The target is an ABC-type transport auxiliary lipoprotein component domain-containing protein from Acetobacteraceae, represented by this sequence: MISCLPVFLSRRMATCRAVGGLIVSASLLAACSSAPVKFYTLGASAIATGATSPSGSVSPVTDSTTVIEVEHARIPDYLDGQDILVRDGHEIERSSLGRWASRLSVGATDLVTARLAQKWPDRFVTDQPQPQPPTWRLAINISRLDVSRNGAAALNADWSIIPQDLHQPIQRNRTHIETTGSGAGSNNHVAETTESLLDQLSDKIAASWPHATLPTTHATHHRAGGANPPA

The starting design is a 79-residue minibinder: SELERETRAFFRFVEEVIEEYKGNYPEFMGSWQKELDKLRRELPEFPEEVRREVMARFLYWFMYSFEKYREMKEREAGQ

The site consists mainly of two target loops, a proline-rich stretch from Gln128 to Pro133 and a segment from Gln164 to Ile170, together with Glu71, His72 and the strand residues Arg137 and Ile162. Helix 2 of the binder lies against target Pro131 to Pro133, while helix 3 reaches from Leu166 past Arg137 to Pro129. Every complex described here is a computed model, and every outcome a prediction rather than a measurement. Each variant is compared with the reference, the best design up to that point.

The first swap, S31G, removes a helix 2 serine that rests against target Gln132 and hydrogen-bonds to it. It is predicted to weaken binding. Glycine only grazes Gln132 and Pro133, although binder Phe58 gains a contact with target Leu166. The lost hydrogen bond and glycine's low helix propensity are both plausible causes.

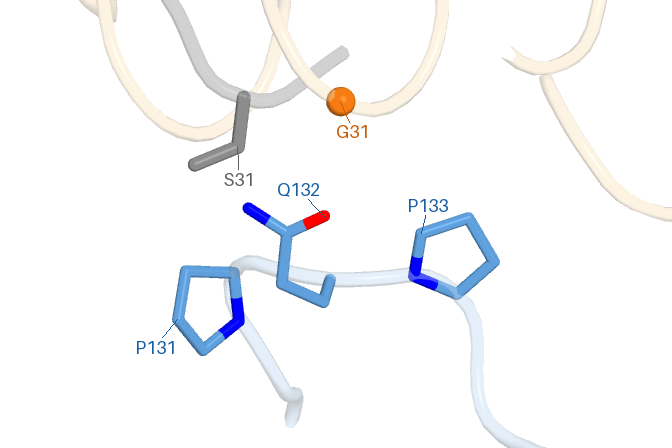
S31G beside target Pro131, Gln132 and Pro133, with the old side chain in gray, the new in orange and target residues in blue. In every panel, a dashed line is a polar contact in that particular model; the discussion ignores those that don't recur across predictions.

The same serine changes in a variant combining S31L, S65W and Y69M. In helix 3, Ser65 brushes target Arg137, and Tyr69 lies along target Pro129, Gln130 and Pro131. The set is predicted to be severely damaging. The binder cannot be placed reliably, so crowding by the larger residues and loss of ring packing against proline remain conjectures.

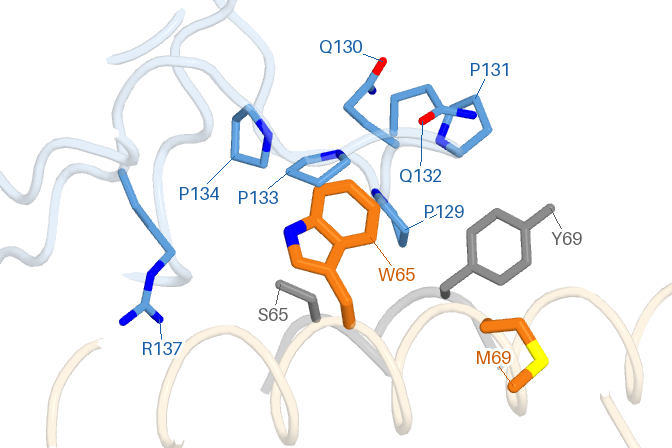
S65W and Y69M, shown with target Pro129 to Pro134 and Arg137.

S31G is next joined by E53K and V54I in helix 3, where Glu53 has no stable partner and Val54 touches target Leu166. Predicted binding falls sharply. Ile54 still meets Leu166, Lys53 stays free and Gly31 skims target Pro133, but binder Arg57 loses its hydrogen bond to the backbone of target Gln168. Since the loss exceeds that from S31G alone, the added swaps probably contribute, perhaps by disturbing Arg57.

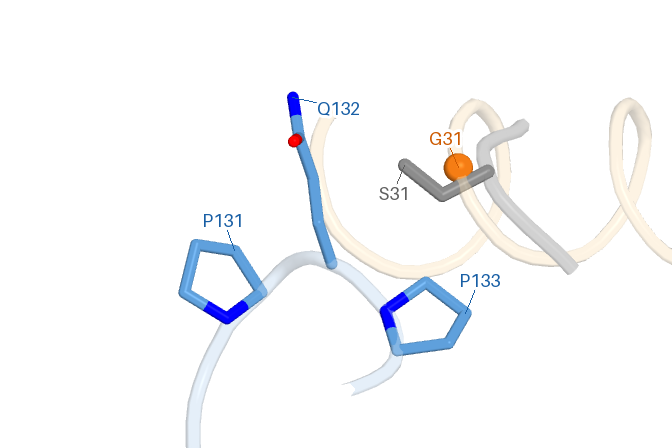
S31G with target Pro131, Gln132 and Pro133.

Y60R, S65G and K68R all fall in helix 3, where Tyr60 hydrogen-bonds to target Glu71, Ser65 lightly touches Arg137 and Lys68 rests on Pro129. Together they are predicted to be advantageous, and this variant becomes the reference. Arg60 holds no steady contact, while Gly65 and Arg68 keep those of their predecessors. Binder Trp61 gains a backbone hydrogen bond with target Arg137, which may explain the improvement, though no single swap can be credited.

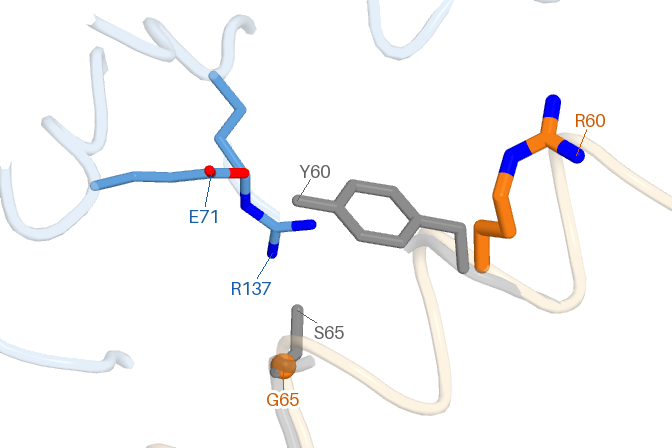
Y60R and S65G near target Glu71 and Arg137.

E45D shortens a helix 2 glutamate that does not engage the target. The swap is predicted to be tolerated but brings no gain, and the reference stands. Aspartate keeps the charge and likewise finds no partner.

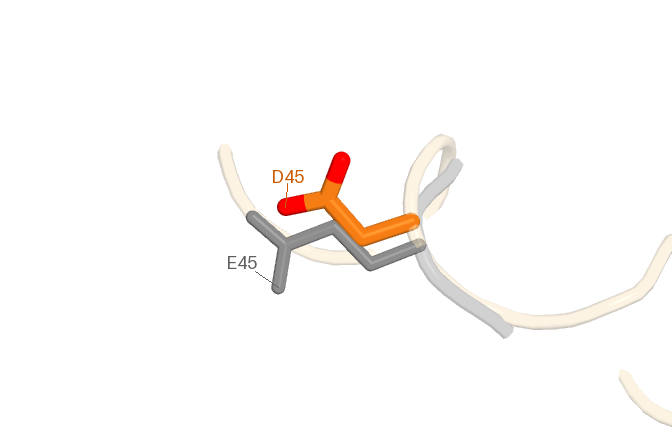
E45D, with no target residue near enough to draw.

R57L replaces a helix 3 arginine that hydrogen-bonds to the target backbone at Pro163 and Gln168 and lies against Leu166 and Ile170. Binding is predicted to weaken greatly. Leucine makes only glancing contact with Leu166 and Ile170, and apparently lacks both the reach and the hydrogen-bond donors this loop requires.

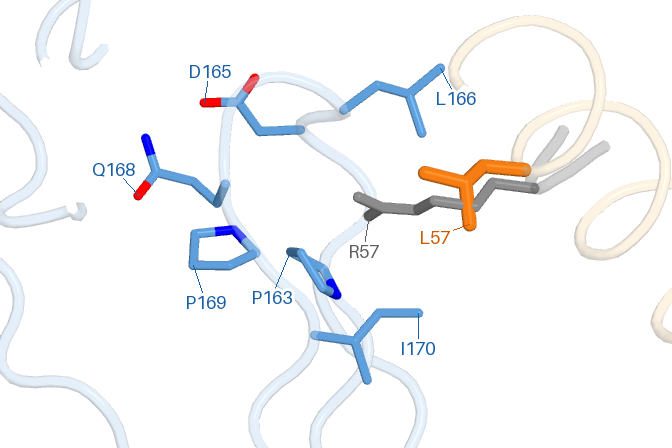
R57L among target Pro163, Asp165, Leu166 and Gln168 to Ile170.

In helix 1, T7I alters a threonine with no lasting target contact. Predicted binding is essentially unchanged, and the swap is not kept. Isoleucine also stays out of the interface, so its added hydrophobic surface presumably has nothing on the target to cover.

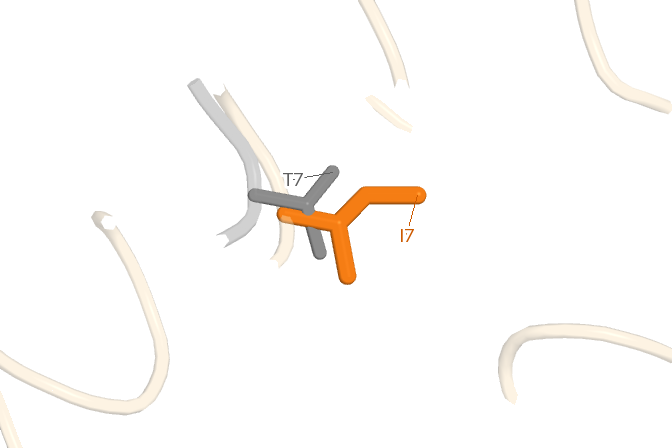
T7I, with no target residue in drawing range.

V50E puts a charge on helix 3 in place of a valine that has no target partner. This is predicted to be neutral, leaving the reference as it is. The glutamate forms no stable interaction with the target either.

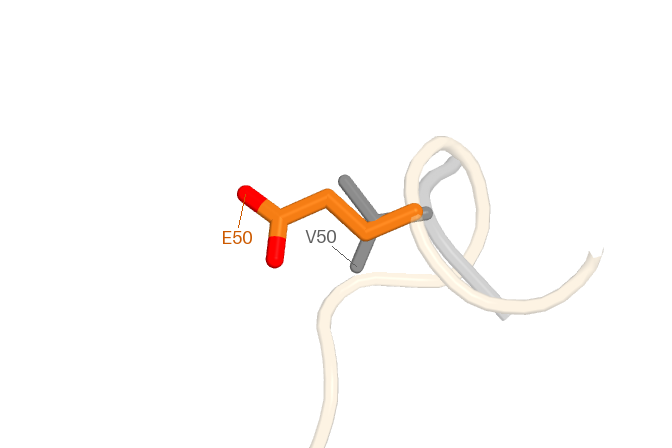
V50E, with the target too distant to show.

M29L changes a helix 2 methionine that, unlike its neighbour Phe28, makes no steady contact. The swap is predicted to be tolerated and is not adopted here. Leucine is similarly hydrophobic and remains outside the interface.

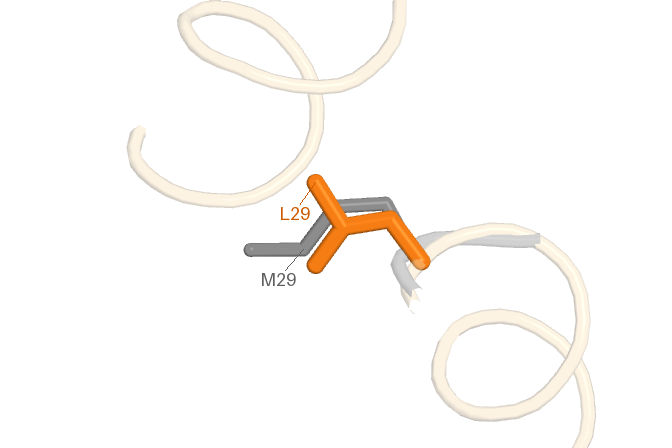
M29L, without any target residue close enough to appear.

E20K in helix 1 is combined with R51Y and G78Q in helix 3, all at positions lacking persistent target contacts. The variant is predicted to be highly damaging. No dependable binding arrangement emerges, and the original contacts do not explain why. An effect on the binder's own fold is possible.

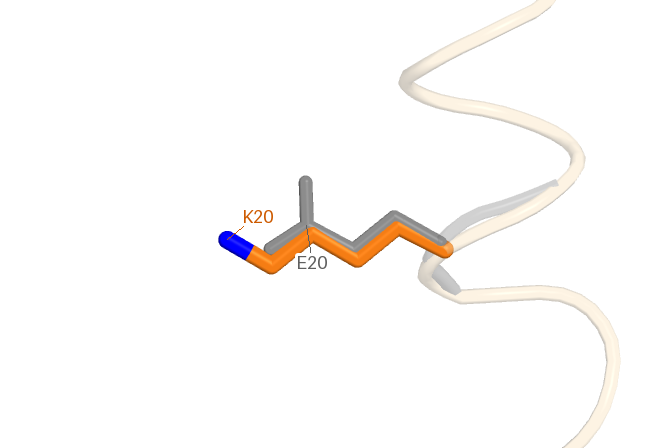
E20K, with the variant laid onto the earlier design's pose and no target residue close enough to draw.

E27H, S31L and R68L all face the target's proline-rich loop. Binder Glu27 touches Pro131 and hydrogen-bonds to Gln132, Ser31 only skims Pro131 to Pro133 in this reference, and Arg68 rests on Pro129. A large loss of binding is predicted, and the binder has no reliable placement. S31L is shared with an earlier severely damaging set, which makes it suspect without isolating it.

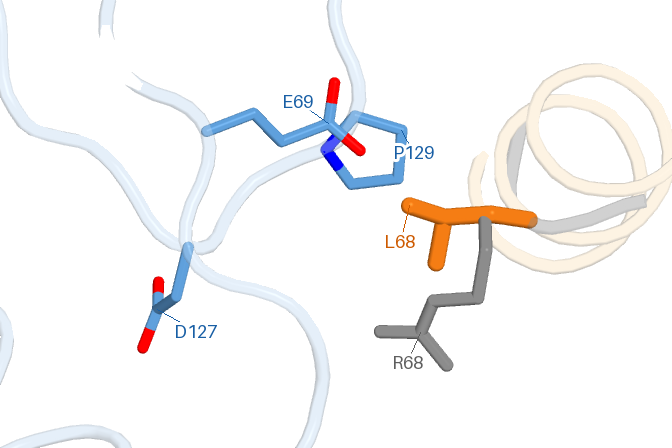
R68L near target Glu69, Asp127 and Pro129, with the variant superimposed on the earlier design's pose.

T7I returns alongside N24E in helix 1 and G78Q in helix 3, none replacing a residue that engages the target. The combination is predicted to be tolerated, and the reference is retained. The new side chains also stay clear of the interface, and G78Q now seems unlikely to have caused the earlier loss by itself.

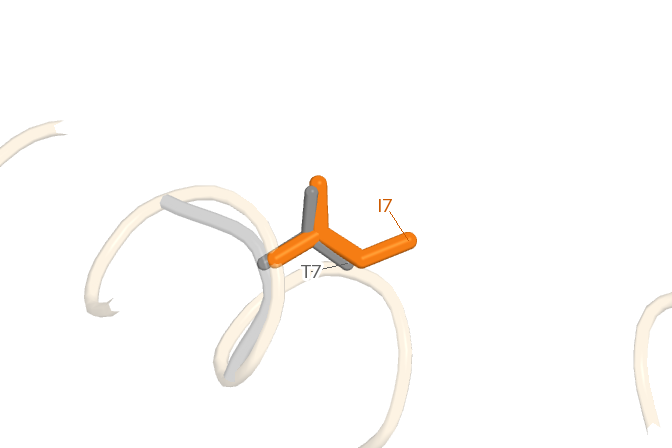
T7I in the combined variant, with no target residue near enough to show.

E27N, E35D and R57V shorten three interface side chains. Binder Glu27 meets Pro131 and Gln132, Glu35 lies on Pro133 and hydrogen-bonds to Gln164, and Arg57 grips the target loop around Leu166. The swaps are predicted to weaken binding drastically. The model is too uncertain to assign new contacts. Given the result for R57L, losing the arginine could suffice, though the other swaps may add to the damage.

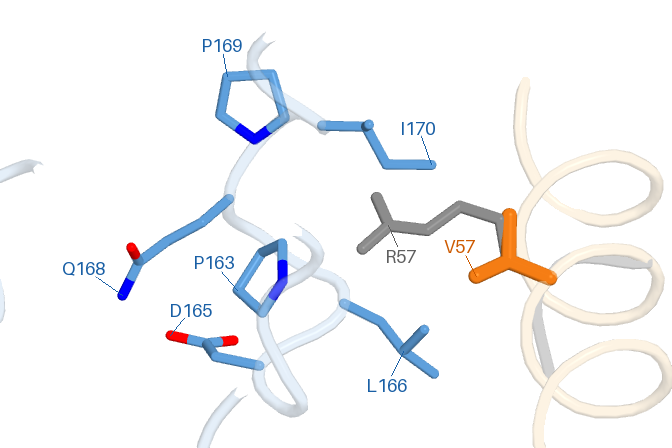
R57V with target Pro163, Asp165, Leu166 and Gln168 to Ile170, the variant overlaid on the earlier design's pose.

R57F puts an aromatic ring in place of the same arginine, with its bonds to the backbone of target Pro163 and Gln168. It is predicted to be strongly damaging. The binder shifts, and Phe57 settles against target Ile162, Leu166 and His222. Binder Tyr64 gains a hydrogen bond to Glu71, while Trp61 loses its backbone bond with Arg137. Hydrophobic packing therefore seems a poor substitute for arginine's hydrogen bonds.

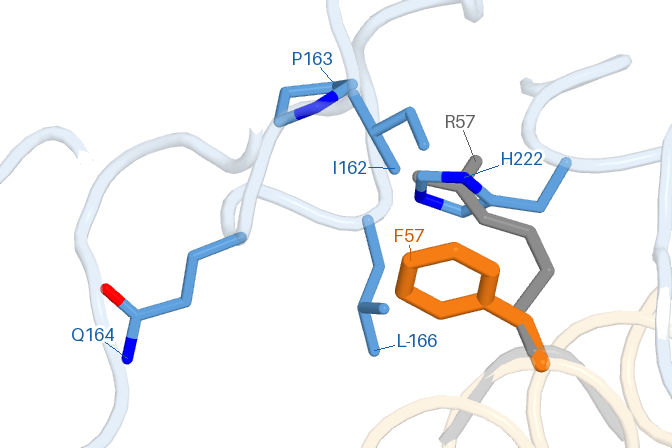
R57F with target Ile162, Pro163, Gln164, Leu166 and His222, the old binder laid onto the new pose.

W61E replaces a helix 3 tryptophan that spreads across target Pro134, Trp136, Arg137 and Ile162 to Gln164, and shares a backbone hydrogen bond with Arg137. The swap is predicted to strengthen binding and enters the reference. Glu61 forms a salt bridge with Arg137 and still touches Ile162. Binder Arg57 adds packing against Pro163 and a bond to the Asp165 backbone, and Phe58 reaches Leu166, although Tyr69 loses Pro129. A smaller polar residue probably suits Arg137 and may let the helix seat more closely against the neighbouring loop.

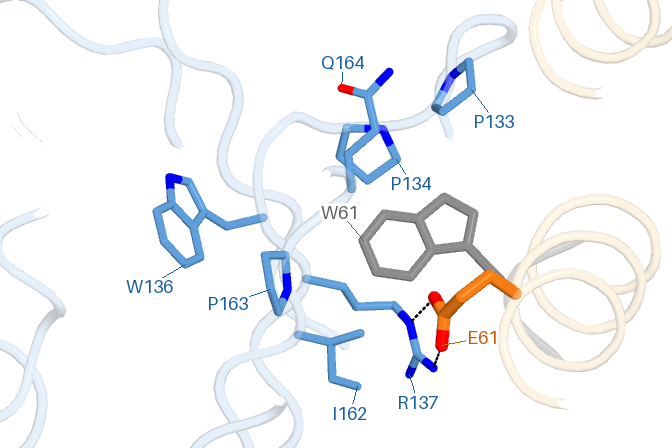
W61E surrounded by target Pro133, Pro134, Trp136, Arg137 and Ile162 to Gln164.

E20K and M29L, both outside the interface, are then combined with E61Q, which neutralizes the glutamate paired with target Arg137. This variant is predicted to be advantageous, and all three swaps are carried forward. Gln61 gives up the salt bridge but has a backbone hydrogen bond with Arg137 and retains Ile162. Elsewhere, binder Arg60 forms a salt bridge with target Glu71, while Ser31 and Tyr64 hydrogen-bond to the target backbone at Pro131 and His72, respectively. These dispersed gains may account for the result, though they cannot be assigned to one swap. The presence of E20K here also points toward R51Y, or the combination itself, as the problem in the earlier set containing both.

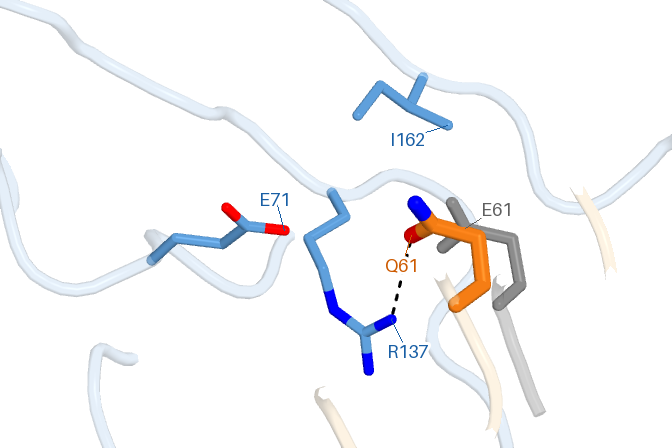
E61Q with target Glu71, Arg137 and Ile162.

V14L, R60Y and Q61F change a helix 1 valine with no target partner, the arginine paired with target Glu71, and the glutamine beside Arg137 and Ile162. Weaker binding is predicted, so the reference stands. Leu14 remains out of contact, Tyr60 touches and hydrogen-bonds to Glu71, and Phe61 keeps the backbone bond while covering Pro134, Arg137, Ile162 and Gln164. The lost salt bridge or the return of aromatic bulk at position 61 could be responsible.

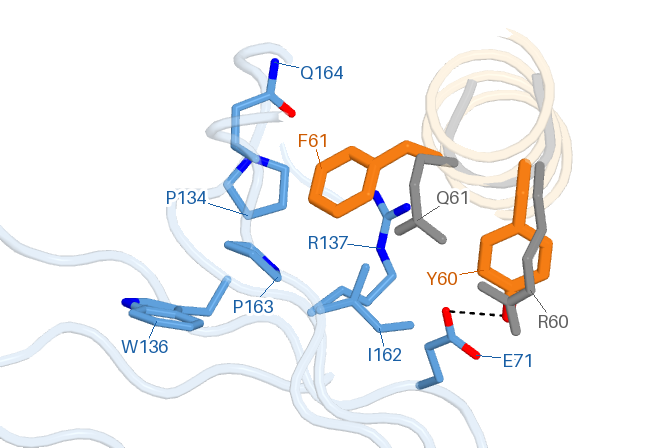
Q61F and R60Y with target Glu71, Pro134, Trp136, Arg137 and Ile162 to Gln164.

The best design overall thus carries E20K, M29L, Y60R, W61Q, S65G and K68R. It is predicted to bind far better than the starting design, and its interface is modelled with confidence.

Its sequence is: SELERETRAFFRFVEEVIEKYKGNYPEFLGSWQKELDKLRRELPEFPEEVRREVMARFLRQFMYGFERYREMKEREAGQ

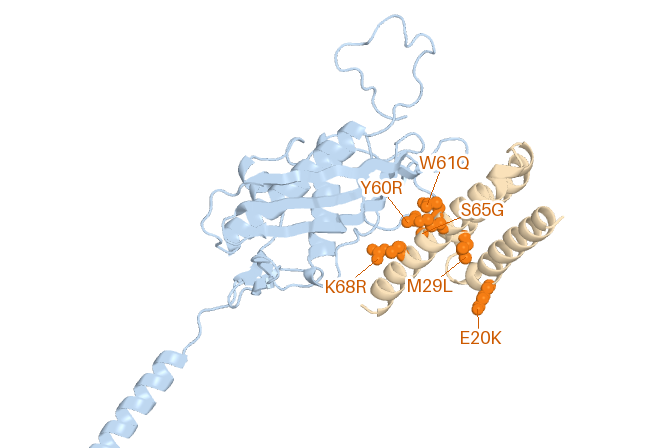
The final complex, with the target in pale blue, the binder in pale orange and side chains that differ from the start as orange spheres.

Against this target, the predictions most clearly favor arginine at binder position 57, where it bonds to the backbone of target Pro163, Asp165 and Gln168, while binder Phe46, Val54 and Phe58 supply hydrophobic packing around Leu166. At position 61 they favor a medium-sized polar residue, glutamine or glutamate, facing target Arg137 and Ile162. The best model also places Arg60 and Tyr64 against target Glu71, and lines the proline-rich loop with binder Phe28, Trp32, Arg68, Tyr69 and Met72, supported by hydrogen bonds from Glu27, Ser31 and Glu35. Of these supporting residues, only Ser31 is tested alone, and it is preferred to glycine. The predictions argue against hydrophobic replacements at 57, aromatic bulk at 61 and changing several contacts with the proline-rich loop at once. Swaps confined to positions outside the interface offer no predicted gain and, in combination, can be costly.